Side-chain swaps in a minibinder against Csm2

The target is the CRISPR system Cms protein Csm2 from Fervidobacterium thailandense.

Target sequence: MVEKLDKIEKEVETVLNIGNCDPDGSGMIQVADKYASKTARNVTTTQIRKVFNQISKLAPGNSNCKYSLNMILVNFIYNSKRHSYPPGFTNFIVSLIKRTVESGKDEVRRFKDFFEAYLAYHKYHRGK

Starting sequence of the 84-residue minibinder: DWDDDWDDDEDDDDAIIEDLEEIVQYMYDRAKKKGNNPRAIREARILIRLVLIYLRFLLNDDGDDDDEIKKLRAEYKRLLRLLK

All structures and binding outcomes described here are computed predictions, with no experimental measurements behind them.

Round 1 applies p.Ala44Ser to the starting design, which serves as the template until a variant outperforms it. Ala44 lies in the binder's third helix and has no stable contact with the target. The swap is predicted to be a large loss for binding, and the variant cannot be placed on Csm2 with confidence. Contacts do not explain this, although serine, being more polar and less favorable to helices than alanine, may unsettle the binder's own fold.

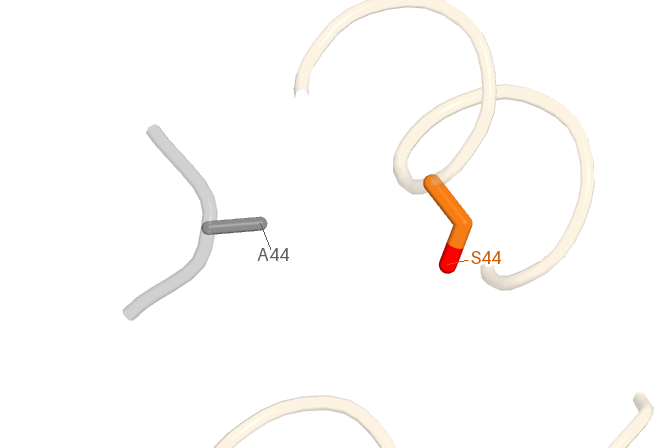
The p.Ala44Ser variant laid onto the template's pose, with the old side chain gray and the new one orange; target residues, blue in other close-ups, are too distant to be drawn. These views use one predicted model apiece and draw its polar contacts as dashes; the text counts only contacts that most of the models share.

Round 2 introduces p.Asp12Arg in the loop before the binder's second helix, where the aspartate has no lasting partner on the target. Under this swap, predicted affinity hardly moves, and the template is retained. The arginine lies against target Pro87 and Asn91, and binder Arg30 picks up target Tyr67. However, binder Asp13 loses its salt bridge to target Lys81, and binder Leu47 leaves target Asn70. The gains and losses plausibly cancel.

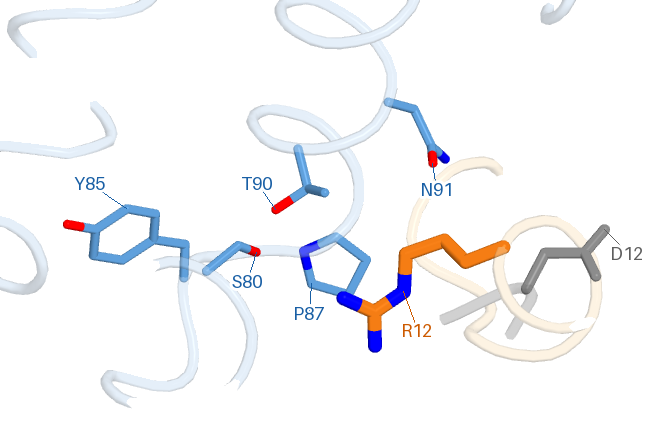
The p.Asp12Arg swap beside target Ser80, Tyr85, Pro87, Thr90 and Asn91.

Round 3 tests p.Met27Leu in the second helix, where the methionine rests against target Tyr67. Compared with the template, the variant is predicted to bind worse, and it is set aside. No reliable bound arrangement emerges. Leucine is also hydrophobic, but it is shorter and branched, so it may follow the face of the tyrosine ring less well than flexible methionine does.

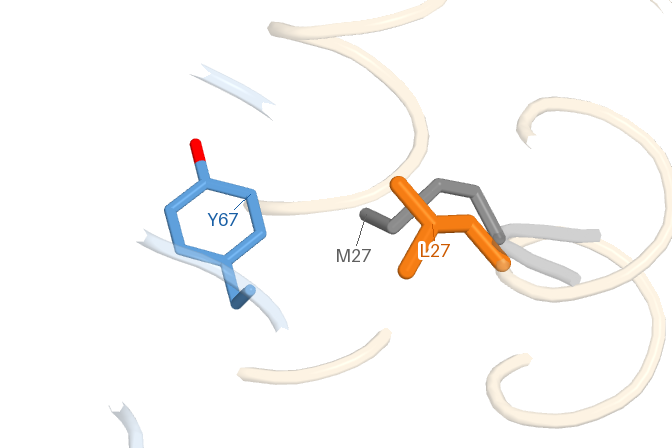
The p.Met27Leu swap beside target Tyr67.

Round 4 combines p.Asp11Glu with p.Ala44Ser. The binder's loop residue Asp11 only grazes target Lys81 and Pro87, and its Ala44 has no regular target partner. The pair's predicted effect is to reduce binding sharply, leaving the geometry of the complex uncertain. Because p.Ala44Ser does comparable damage alone, it could account for the result, and the effect of lengthening the acidic side chain at position 11 remains unknown.

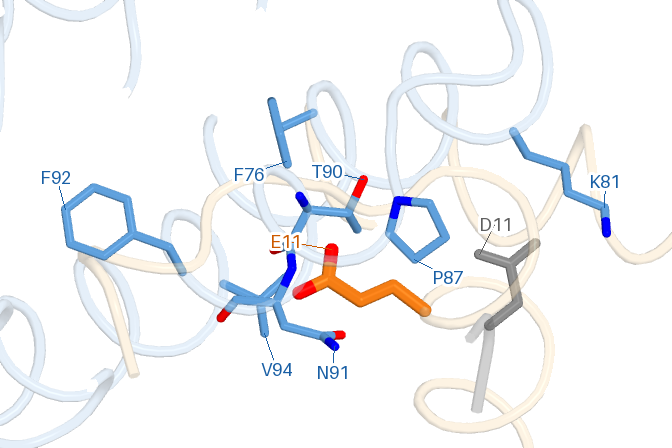
The p.Asp11Glu swap, overlaid on the template's pose, with target residues including Lys81, Pro87, Thr90, Asn91 and Val94.

Round 5 makes p.Arg39Gln in the third helix, where the arginine brushes target Asn64. The predicted result is much poorer binding, with no dependable placement of the binder. So marginal a contact hardly explains the size of the loss. Glutamine shortens the side chain and removes a positive charge, which might matter for interactions within this very acidic binder.

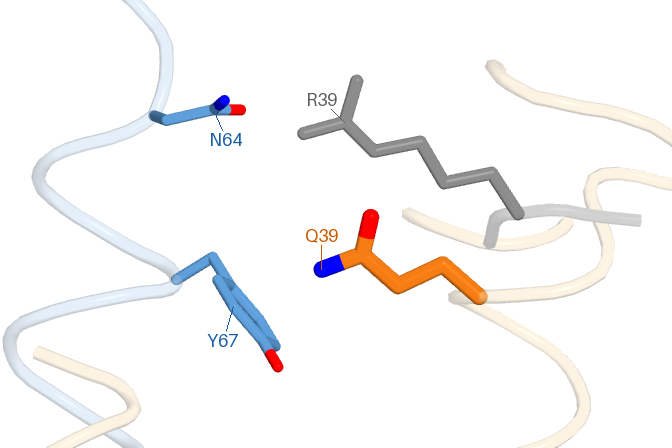
The p.Arg39Gln variant superposed on the template's pose, with target Asn64 and Tyr67.

Round 6 examines p.Glu43Trp, one turn further along the same helix, where the glutamate lies against target Tyr67. The swap is a large loss for modelled binding, and new contacts cannot be assigned with confidence. Tryptophan can in principle stack with tyrosine, but its bulky rings may not fit beside a residue that binder Met27 also touches. Loss of the negative charge could contribute too.

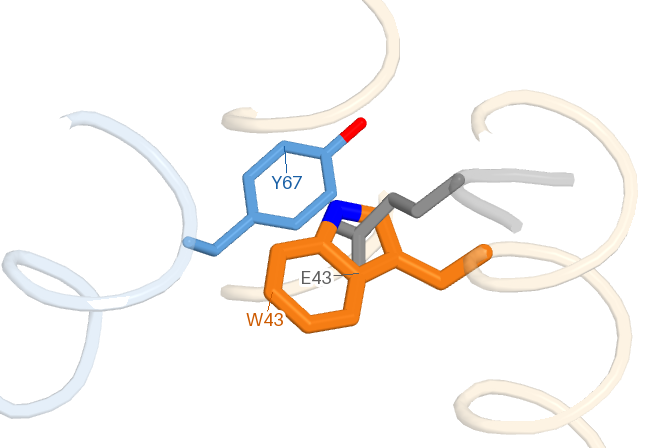
The p.Glu43Trp swap next to target Tyr67.

Round 7 brings p.Val51Arg to the third helix, replacing a valine in light contact with target Val74. Under this swap, computed affinity falls steeply, and no well-defined complex is obtained. A likely reason is that a long, charged side chain is hard to accommodate where the binder's helices meet a nonpolar part of the target, since burying a charge without a partner is costly.

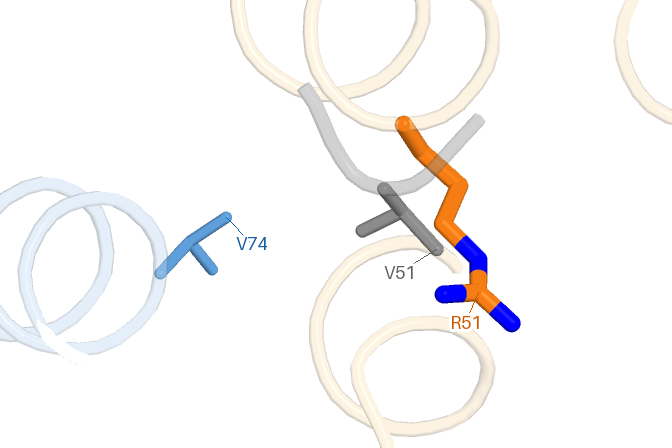
The p.Val51Arg variant laid onto the template's pose, near target Val74.

Round 8 pairs p.Asp4Val in the first helix with p.Asp12Arg in the loop. Neither aspartate touches the target consistently. Set against the template, still the starting design, the variant is predicted to bind far worse, and its position on Csm2 is unresolved. Since p.Asp12Arg alone is about neutral, suspicion falls on p.Asp4Val or on the combination. Valine may weaken the first helix, whose amino-terminal end should suit an acidic residue.

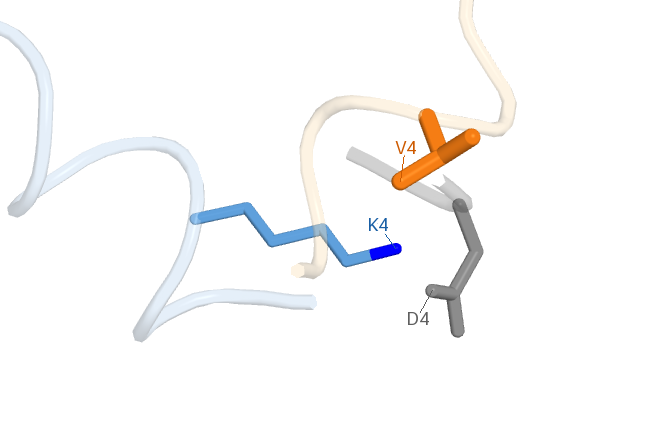
The p.Asp4Val swap, overlaid on the template's pose, with target Lys4.

Round 9 makes two swaps in the third helix, p.Leu50Phe and p.Tyr54Val. The leucine contacts target Met71 and Val74, while the tyrosine contacts target Ile77 and Lys81. Their predicted effect is to improve binding greatly, and the double variant becomes the template.

Binder Phe50 now spreads across target Val74, Asn75 and Tyr78, and binder Val54 meets that same tyrosine. Target Val74 also exchanges binder Leu47 for binder Val51 as a partner. The two swapped positions lie one helical turn apart, so enlarging one while shrinking the other may let the helix settle more closely against the target. Neither swap is tested alone, and the credit belongs to the pair.

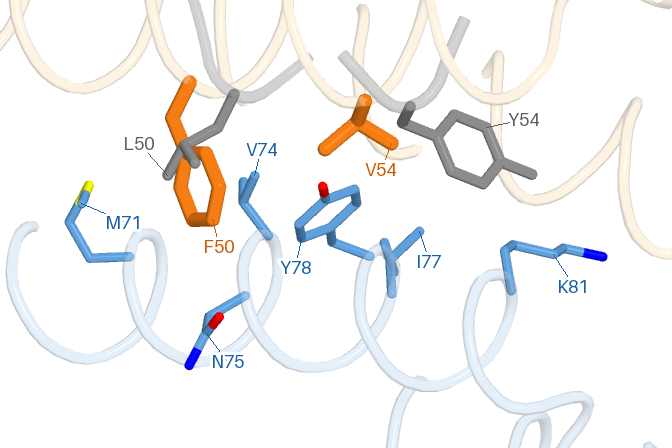
The p.Leu50Phe and p.Tyr54Val swaps with target Met71, Val74, Asn75, Ile77, Tyr78 and Lys81.

Round 10 adds p.Ala15Phe to the new template, at a second-helix site with no persistent target contact. The prediction is much poorer binding, and the swap is dropped. The phenylalanine finds no target partner either. Binder Glu22 gains a salt bridge to target Lys98, while binder Asp9 loses both its bridge to target Lys4 and its contact with target Pro87. The ring may disturb the neighboring loop while adding no interface of its own.

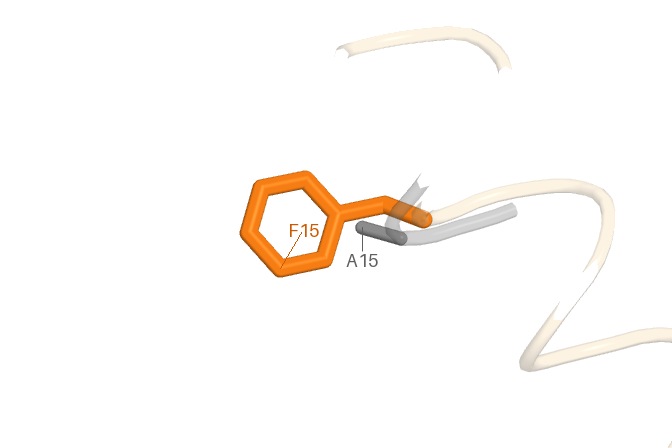
The p.Ala15Phe swap, with no target residue near enough to be drawn.

Round 11 tests p.Val54Ser, changing the binder valine that sits against target Tyr78. This is predicted to be a large loss for binding, and the variant has no trustworthy bound orientation. Serine offers a hydroxyl and little nonpolar surface, so it probably cannot replace the valine's methyl groups against the aromatic ring. Position 54 appears to need hydrophobic character even when its side chain is small.

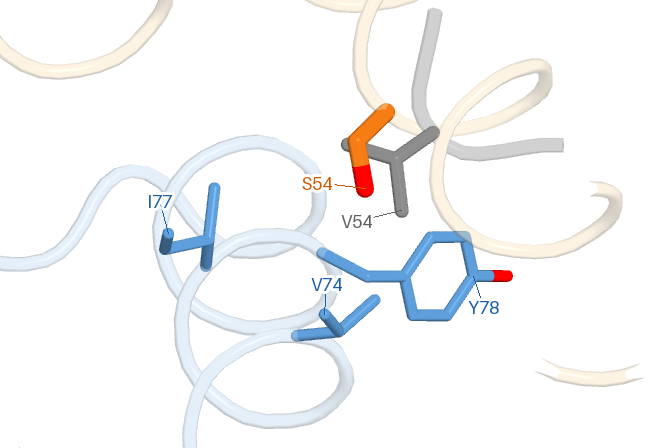
The p.Val54Ser swap with target Val74, Ile77 and Tyr78.

Round 12 introduces p.Phe50Met where the binder's ring covers target Val74, Asn75 and Tyr78. Under this swap, expected affinity moves downward, so phenylalanine stays. The methionine keeps target Val74 and Asn75 and reaches target Met71, but gives up Tyr78. This suggests that a broad, rigid ring meeting the target tyrosine is worth more than a flexible chain that, like the original leucine, leans toward Met71.

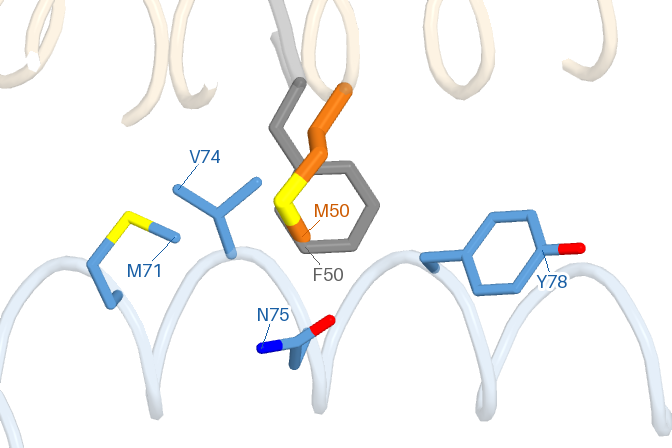
The p.Phe50Met swap with target Met71, Val74, Asn75 and Tyr78.

Round 13 makes p.Asp9Asn in the binder's loop, where the aspartate forms a salt bridge with target Lys4 and touches target Pro87. In comparison with the template, predicted binding is about equivalent, and the swap is not adopted. The asparagine makes only glancing contact with target Lys4, Pro87 and Asn91. The salt bridge seems to contribute little, perhaps because water competes well for charges at the edge of an interface.

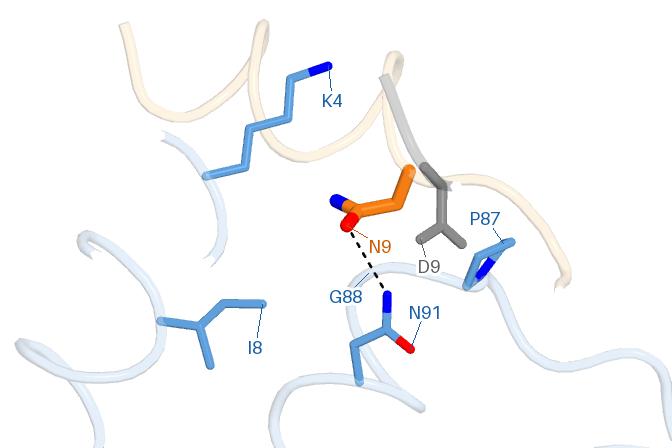
The p.Asp9Asn swap with target Lys4, Ile8, Pro87, Gly88 and Asn91.

Round 14 combines p.Asp9Leu with p.Ile23Tyr. Binder Asp9 engages target Lys4 and Pro87, while Ile23, in the binder's second helix, nestles among target Asn70, Leu73 and Val74. The modelled effect is to reduce binding severely, with no convincing complex to inspect. Tyrosine may be too large for the isoleucine's niche, or leucine may suit the polar loop poorly. Round 13 suggests that the charge at position 9 is dispensable, but it does not separate these explanations.

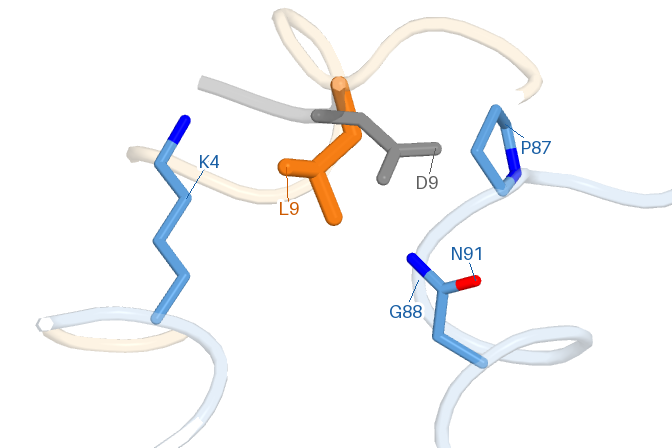
The p.Asp9Leu swap with target Lys4, Pro87, Gly88 and Asn91.

Round 15 examines p.Asp61Thr near the end of the third helix. This aspartate pairs with target Lys81 in the starting design but has no stable target contact in the current template. The predicted result is improved binding, and the variant becomes the template.

The threonine makes no lasting target contact either. Elsewhere, binder Ile16 shifts from target Ile77 to Lys81, binder Leu20 takes up target Ile77, and binder Glu22 bridges to target Lys98. The benefit appears indirect, possibly a small repositioning of the second helix. The new bridge is no guarantee of a gain, since it also appears in round 10.

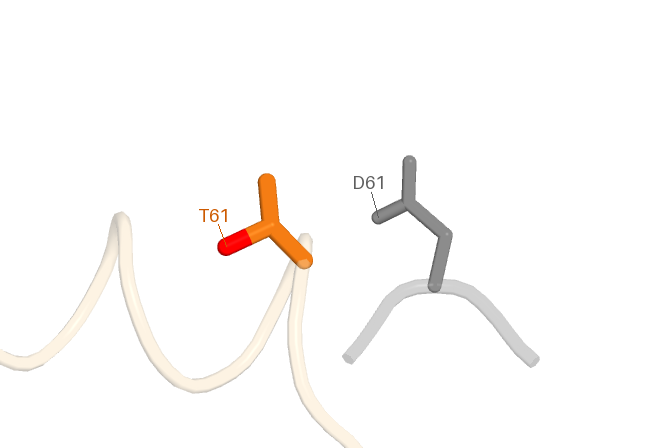
The p.Asp61Thr swap, with the old binder laid onto the new pose and no target residue close enough to show.

Round 16 applies p.Asp11Tyr to the loop, where the aspartate now forms a salt bridge with target Lys81. The swap is a predicted gain for binding and is carried forward. The tyrosine lies across target Ile77, Thr90, Asn91 and Val94, while binder Ile16 regains target Ile77 and binder Leu20 releases it. Covering this partly nonpolar patch with a ring probably outweighs the lost ion pair, and the tyrosine hydroxyl should be compatible with the polar residues there.

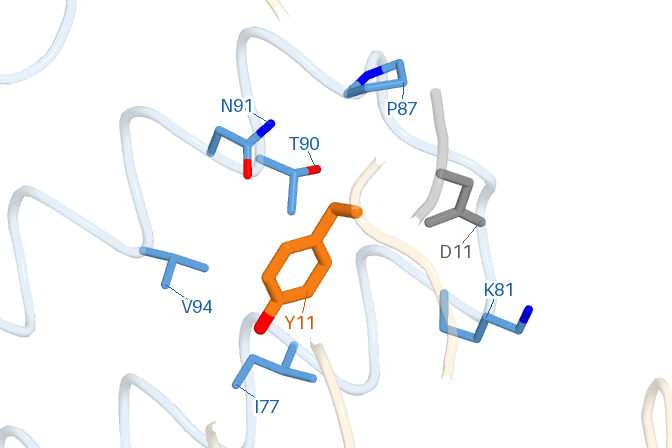
The p.Asp11Tyr swap with target Ile77, Lys81, Pro87, Thr90, Asn91 and Val94.

Round 17 joins p.Ala15Phe with p.Leu58Phe. Binder Ala15 has no regular target partner, and Leu58, in the binder's third helix, leans on target Lys81. Under these swaps, predicted affinity drops far below that of the template, which is kept. Binder Phe58 still touches target Lys81 and binder Phe15 makes no stable contact, so neither ring adds a partner, while binder Ile16 loses that lysine. The harm from p.Ala15Phe in round 10 makes it a plausible cause, leaving the effect of p.Leu58Phe undetermined.

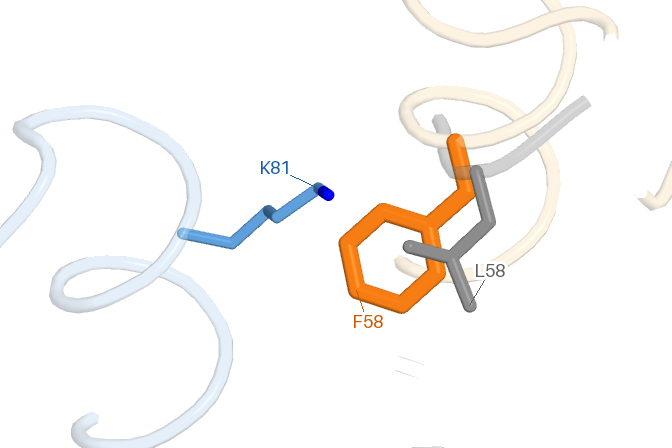
The p.Leu58Phe swap beside target Lys81.

The best design overall is the round 16 variant, which carries p.Asp11Tyr, p.Leu50Phe, p.Tyr54Val and p.Asp61Thr. It is predicted to bind far better than the starting design, and its interface is modelled with confidence.

Final sequence: DWDDDWDDDEYDDDAIIEDLEEIVQYMYDRAKKKGNNPRAIREARILIRFVLIVLRFLLNTDGDDDDEIKKLRAEYKRLLRLLK

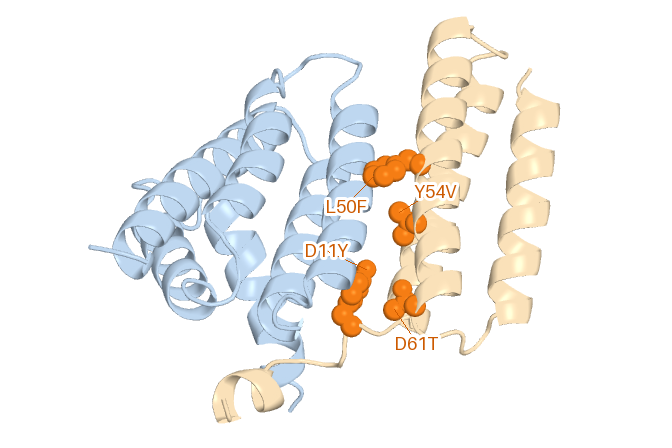
The whole final complex, with the target pale blue, the binder pale orange and the side chains that differ from the start shown as orange spheres.

The predictions favor a binder that lays closely fitted hydrophobic side chains along the target helix running from Lys66 to Arg82. On the binder's third helix, this means an aromatic ring at position 50, against target Met71, Val74, Asn75 and Tyr78, together with a compact nonpolar residue at position 54. Methionine at the former and serine at the latter both fare worse. In the loop, tyrosine at position 11 extends the interface over target Ile77, Thr90, Asn91 and Val94. Threonine is preferred to aspartate at binder position 61, apparently without direct contact.

Binder Ile16, Leu20, Ile23, Tyr26, Met27, Ile46, Leu47, Val51, Phe57 and Leu58 fill out the modelled nonpolar face. Around it, binder Asp4 pairs with target Lys38, binder Asp13 with target Lys81, and binder Asp19 and Glu22 with target Lys98, although the individual worth of these bridges is untested.

The predictions argue against arginine at binder position 51, tryptophan at 43, leucine at 27 and phenylalanine at 15. They also favor keeping the binder's Arg39 and Ala44, so a position with little or no target contact should not be assumed free to change.